ThiS is a small sulfur carrier protein of thiamine biosynthesis, and the target here is the version from Buchnera aphidicola.

Target sequence: MKITVNEKEQFIESSSSLLKLIKKFPIYSKNSAVSINNNIIPKETWEKHILKKGDKVIFFHIIAGG

The site centers on the target's last strand, I58 to G65, and its terminal G66. It is flanked by N6 to K8 and by a loop running from N38 to I40. The binder is a 90-residue minibinder whose first strand pairs with that last target strand.

Starting binder: SNYSKIDILFRADDNGRVKALYLRLDDKAYEISKKVIDFVPKNGDEDKSDLKFTFKGENYKITGDELREMLKKAGLDISPAELKEDLLNQ

Backbone model:
Amino acid sequence: MKITVNEKEQFIESSSSLLKLIKKFPIYSKNSAVSINNNIIPKETWEKHILKKGDKVIFFHIIAGG
Amino acid sequence: SNYSKIDILFRADDNGRVKALYLRLDDKAYEISKKVIDFVPKNGDEDKSDLKFTFKGENYKITGDELREMLKKAGLDISPAELKEDLLNQ
């Protein structure tokens, strides 16, 4: 199935978890955040979150927090 | 503050070039318009620039020293001057 990651198309297996996807991008293993369709996905739910066709995934670096 | 969680976020490309600045407010991420992003040099030194922007009437600032430290911790290996070029001169 097709999704986008940081505005680039990616082809992944159907029913892939968000955690499985993140493990393919190791520079985001620390101090990172992830949004899907502009909604931040809490880190504790990444393993259970199943990606859907057409999901827009953005990996972020966290630079500062309040 | 009206928010429980506020973070300043960068989206980078595959080469580590920063392409966009975001503000996280609780569970939402908002892209910050490049029109309101400003890098203010300290004594003419671009590598010590403060990063400033506004969102919904609020002012946000990261000092040049904080920005350099946080970029290093994030593993981006770029200076504030390089960040300005990556983010604003695309």

All structures and binding effects here are predictions from modelled interfaces, not measurements. Each variant makes substitutions in the parent, the best binder so far, and is compared with it.

## Variant 1

Binder R11, on the first strand, lies against target N6 and I58 and forms a salt bridge with E7. Loop residue D14 pairs with target K8, and binder I62 grazes target I63 and A64. What follows from R to M at position 11, D to E at 14 and I to L at 62?

Prediction: The variant ranks far better and becomes the parent. M11 gives up the salt bridge but packs against target N6, E7, I58 and F60. E14 still pairs with K8, L62 meets A64, and binder Y22 now reaches I58. Better nonpolar coverage of I58 and F60 is a plausible cause, though no substitution is tested alone.

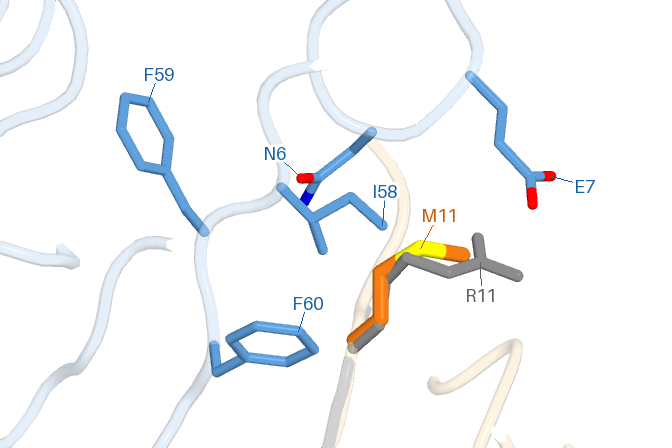
R to M at position 11 near target E7, I58 and F60, with the old side chain gray, the new one orange and target residues blue. Throughout, dashed lines are the polar contacts of just the one model drawn; some don't hold up in repeat predictions, and the text doesn't count them.

## Variant 2

Binder I8 makes backbone hydrogen bonds with target I63 and A64, the backbone of A12 bonds to target N6, and R24 rests on target I40. How do I to A at position 8, A to E at 12 and R to M at 24 fare?

Prediction: They rank worse. A8 loses both its bond and its packing with target A64, while E12 adds a hydrogen bond to H61 and M24 stays on I40. Looser strand pairing may outweigh the new bond.

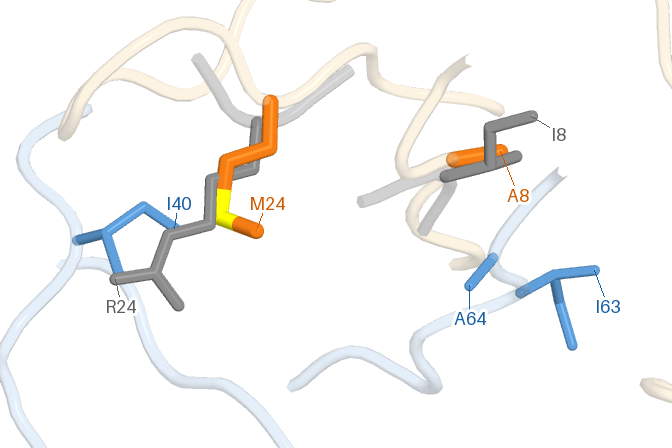
I to A at position 8 and R to M at 24, with target I40, I63 and A64.

## Variant 3

Binder Y22, on the second strand, covers target I58 and F60. With A12 bonded to target N6 and R24 on I40, what comes of A to G at position 12, Y to R at 22 and R to K at 24?

Prediction: The set is predicted to be severely damaging, and no reliable complex emerges. Replacing a ring with a charge over a hydrophobic patch is one suspect, and glycine's flexibility is another.

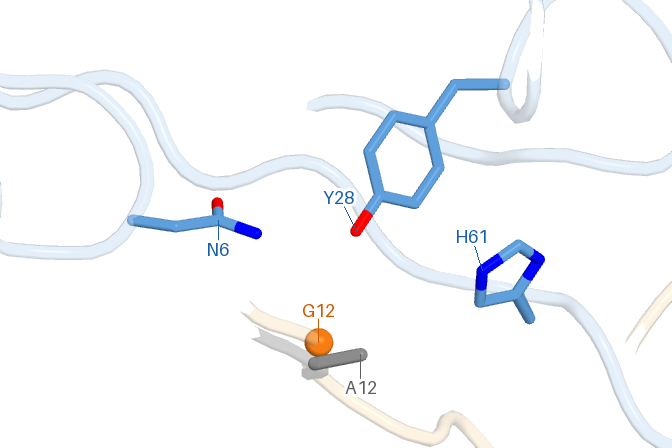
A to G at position 12, with target N6, Y28 and H61.

## Variant 4

Binder R24 and A29 both touch target I40, and A29 also meets F60 and bonds to the N38 backbone. Loop residue L76 leans on target H61. What happens with R to I at position 24, A to P at 29 and L to K at 76?

Prediction: This variant ranks far worse. I24 keeps its contact, but P29 leaves target I40 and F60, and K76 finds no lasting partner. Proline has no amide hydrogen to donate, which may explain why the backbone bond to N38 also disappears.

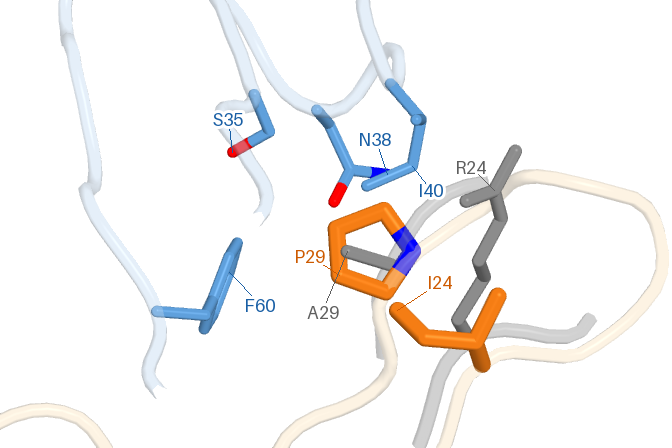
A to P at position 29 and R to I at 24, with target N38, I40 and F60.

## Variant 5

Binder I6 bonds to the backbone of target G66, E14 pairs with K8, and Y22 covers I58 and F60. Where do I to A at position 6, E to Y at 14 and Y to M at 22 leave the design?

Prediction: It ranks far worse, and its placement on the target is uncertain. Losing the ring at 22 may matter, but there are no dependable contacts to check.

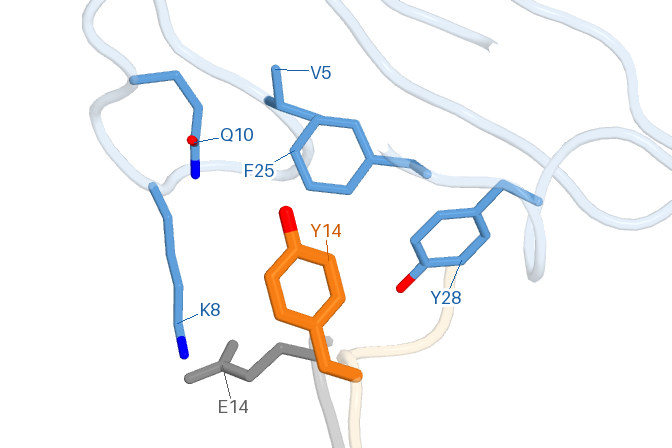
E to Y at position 14, with target K8, F25 and Y28.

## Variant 6

Binder F10 bonds to the backbone of target H61 and packs against I63. E14 pairs with target K8, and L76 touches H61. What is the effect of F to Y at position 10, E to Y at 14 and L to F at 76?

Prediction: The combination is predicted to be damaging. Y10 and F76 both touch target H61, Y14 trades K8 for F25, and binder M11 loses F60. Extra bulk around H61 may shift the first strand.

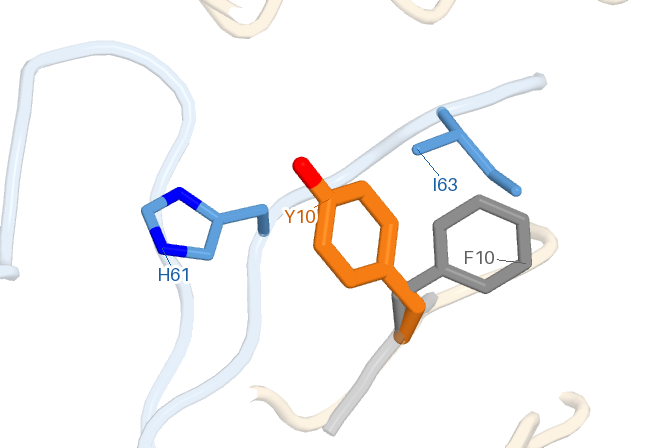
F to Y at position 10, with target H61 and I63.

## Variant 7

Binder L9 sits against target F60 and I62, Y22 against I58 and F60, and L76 against H61. What about L to Q at position 9, Y to P at 22 and L to M at 76?

Prediction: The variant ranks far worse, with no trustworthy bound arrangement. Both hydrophobic partners of target F60 changed here are plausible culprits: glutamine is polar, and proline tends to disrupt a strand.

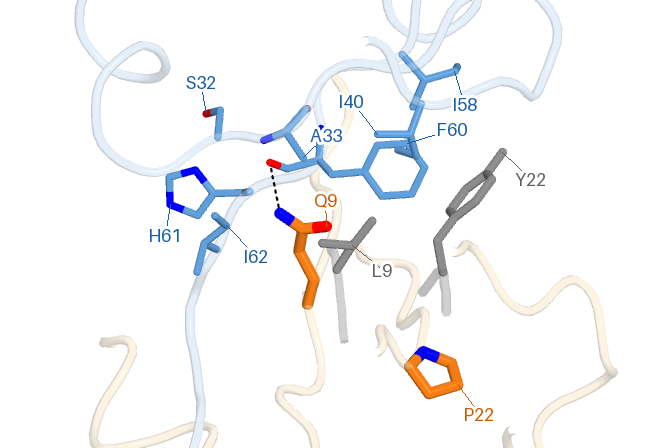
L to Q at position 9 and Y to P at 22, with target I58, F60 and I62.

## Variant 8

Binder D7 contacts target I62 and G65, A12 bonds to N6, and helix residue A74 skims H61 and I63. How does the design respond to D to T at position 7, A to K at 12 and A to M at 74?

Prediction: The substitutions are predicted to be strongly damaging. K12 and M74 gain packing on target H61, but T7 makes little contact, binder L76 loses H61, and binder I8 and L62 stop packing on A64. The larger side chains may displace their neighbors.

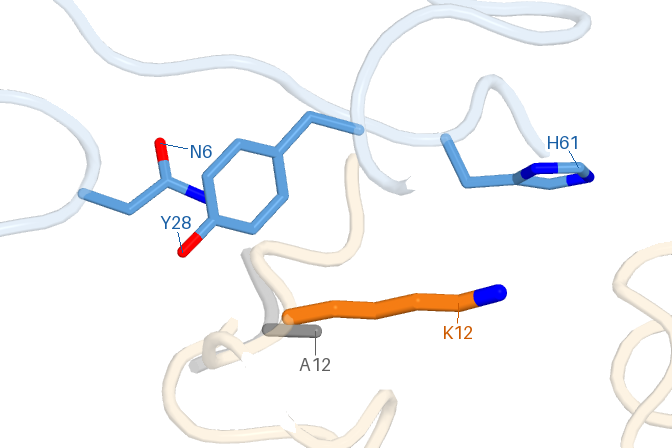
A to K at position 12, with target N6, Y28 and H61.

## Variant 9

Binder F10 holds a backbone bond to target H61, with its ring on I63. What does F to L at position 10 do alone?

Prediction: It is predicted to be advantageous, and this variant becomes the parent. L10 keeps both interactions, and binder I8 and L62 now pack on target I63 too, although binder K28 loses packing with N39. The smaller hydrophobic side chain probably lets its neighbors close around I63.

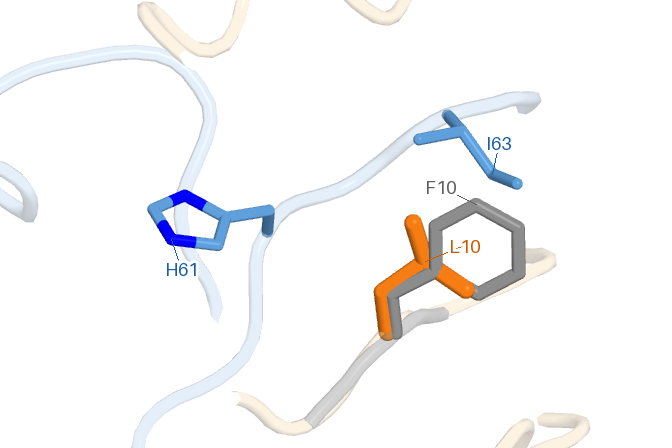
F to L at position 10, with target H61 and I63.

## Variant 10

Binder L9 packs against target F60 and I62. How does L to I at position 9 compare?

Prediction: Isoleucine ranks worse. It touches the same target residues, so the contacts do not explain the drop. Branching nearer the backbone may fit this spot less well.

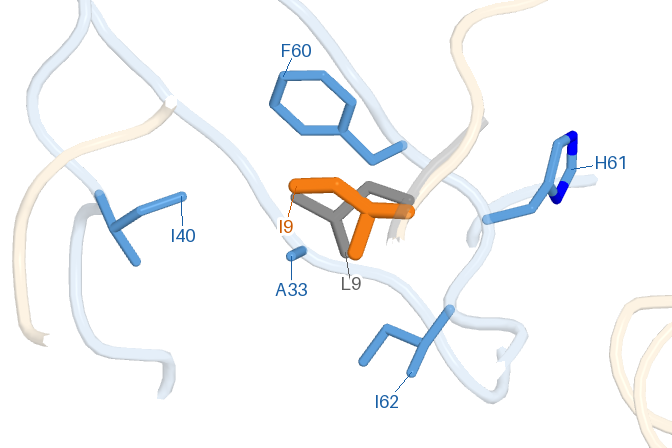
L to I at position 9, with target F60 and I62.

## Variant 11

Binder L9 and M11 share target F60, with L9 also on I62 and M11 on N6, E7 and I58. E14 pairs with target K8. What results from L to G at position 9, M to R at 11 and E to D at 14?

Prediction: The result ranks far worse. G9 hardly reaches the target, D14 has no stable contact, and binder A12 loses its bond to N6. R11 regains the salt bridge with target E7 but leaves I58 and F60. Charge pairing seems unable to make up for the lost hydrophobic packing.

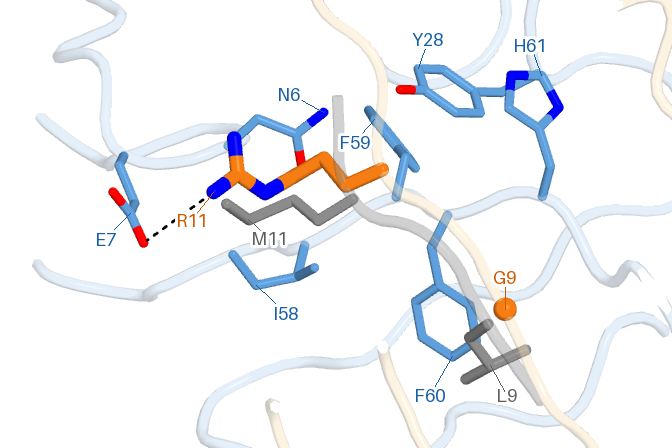
M to R at position 11 and L to G at 9, with target E7, I58 and F60.

## Variant 12

Binder Y22 covers target I58 and F60, K28 hydrogen-bonds to N39, and A74 touches H61. What is expected of Y to W at position 22, K to E at 28 and A to L at 74?

Prediction: The set is predicted to be tolerated, ranking about level, and the parent stays. W22 and L74 keep the old contacts, while E28 loses the hydrogen bond. Another aromatic ring appears to serve at 22, though opposing effects could cancel.

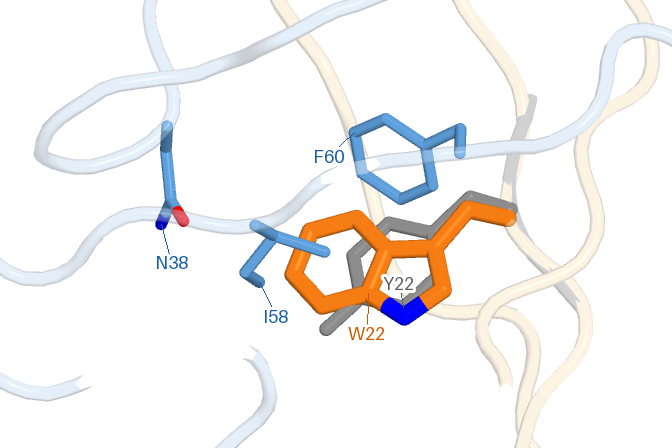
Y to W at position 22, with target I58 and F60.

## Variant 13

Binder Y22 lies over target I58 and F60, R24 rests on I40, and K28 bonds to N39. How do Y to M at position 22, R to Y at 24 and K to Q at 28 turn out?

Prediction: They rank far worse, and the complex cannot be modelled with confidence. Every variant lacking an aromatic residue at 22 has behaved this way, which suggests the ring matters, although each carries other substitutions.

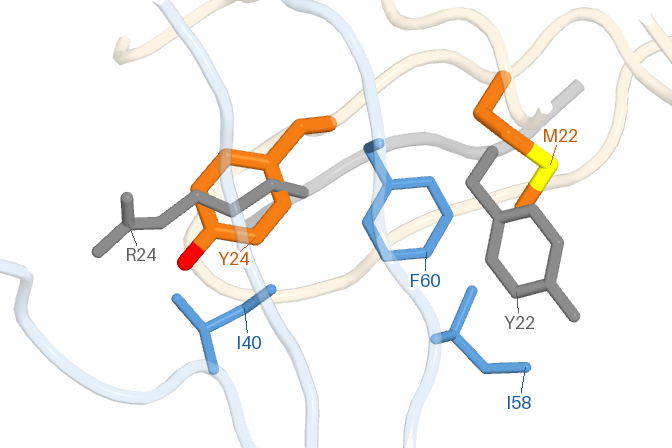
Y to M at position 22 and R to Y at 24, with target I40, I58 and F60.

## Variant 14

Binder L21 and L51 only brush target I63, while helix residue M70 packs against it. What follows from L to Y at position 21, L to V at 51 and M to I at 70?

Prediction: Together they are predicted to be highly damaging. Y21 and I70 both pack on target I63, and V51 drifts out of contact. That accounts poorly for so large a drop, and the binder's own core may be disturbed.

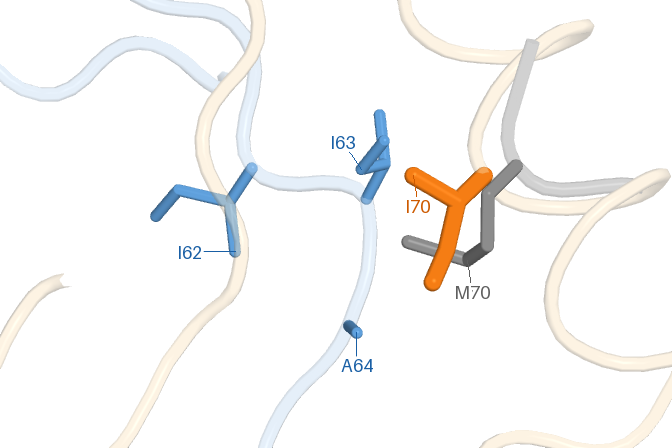
M to I at position 70, with target I62, I63 and A64.

## Variant 15

Binder loop residue D27 bonds to target I40, backbone to backbone. What is the effect of D to S at position 27?

Prediction: The ranking is essentially unchanged, and the parent is kept. S27 retains the bond, and binder K28 gains packing on target N39. A backbone interaction presumably asks little of the side chain.

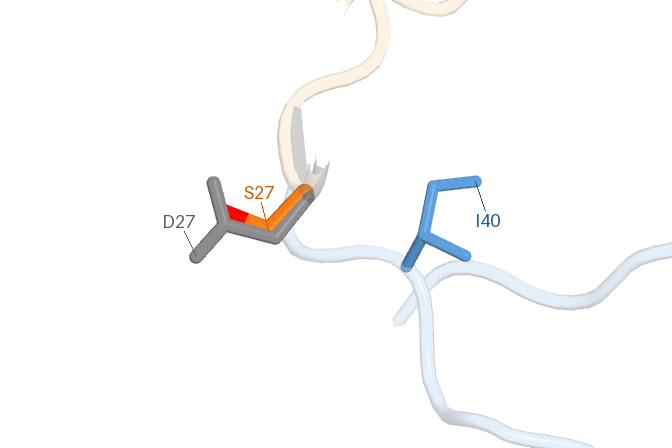
D to S at position 27, with target I40.

## Variant 16

Binder L10 bonds to the backbone of target H61 and packs on I63. What happens with L to Q at position 10?

Prediction: Glutamine ranks worse. It keeps both contacts, but binder L62 loses target I63 and A29 loses F60, while M70 gains A64. A polar amide is probably a poorer neighbor for I63 than leucine.

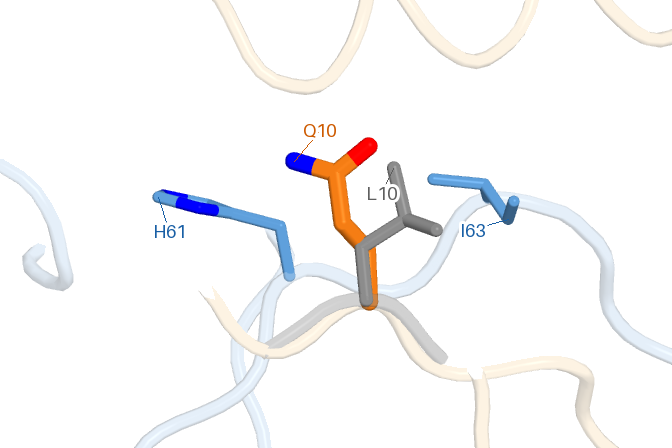
L to Q at position 10, with target H61 and I63.

## Variant 17

Binder E14 packs against target K8 and forms a salt bridge with it. How does E to S at position 14 fare?

Prediction: Serine is predicted to be tolerated, with no real change in rank, so the parent stands. S14 scarcely reaches K8, which implies that this salt bridge contributes little.

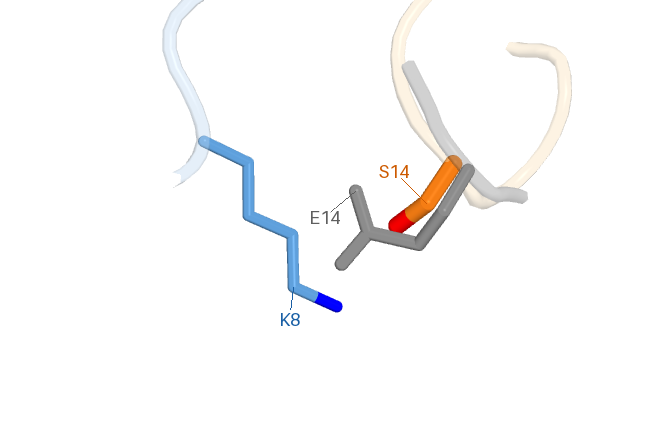
E to S at position 14, with target K8.

## What the target wants

The best design is variant 9, which ranks far better than the start and has a confidently predicted interface. It carries F to L at position 10, R to M at 11, D to E at 14 and I to L at 62.

Final binder: SNYSKIDILLMADENGRVKALYLRLDDKAYEISKKVIDFVPKNGDEDKSDLKFTFKGENYKLTGDELREMLKKAGLDISPAELKEDLLNQ

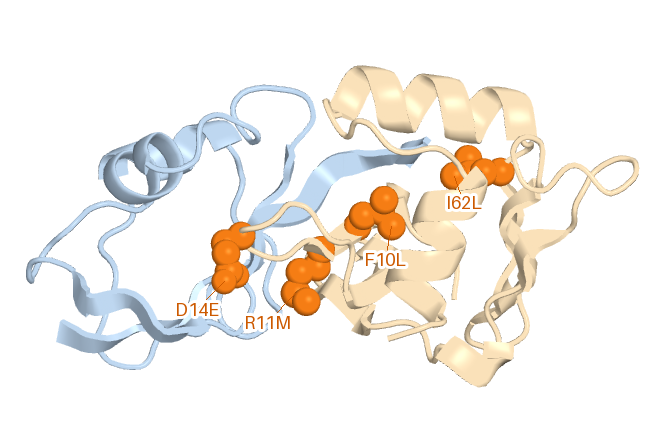
The final complex, with the target pale blue, the binder pale orange and side chains that differ from the start as orange spheres.

The predictions favor a binder strand, positions 6 to 12, whose backbone pairs with the target's last strand and whose hydrophobic side chains cover two patches. At the patch around target I58, F60 and I62, they favor leucine over isoleucine at binder position 9. With less certainty, since these are only tested in combination, they favor methionine at 11, an aromatic ring at 22 and alanine at 29. At target I63 and A64, they favor leucine over phenylalanine or glutamine at binder position 10, supported by I8, L62 and M70.

Binder positions 14 and 27 accept serine, so their charges appear dispensable. The predictions argue against proline in the contacting strands, polar or tiny residues on the hydrophobic patches, and piling bulk around target H61, although most of that evidence comes from combined substitutions.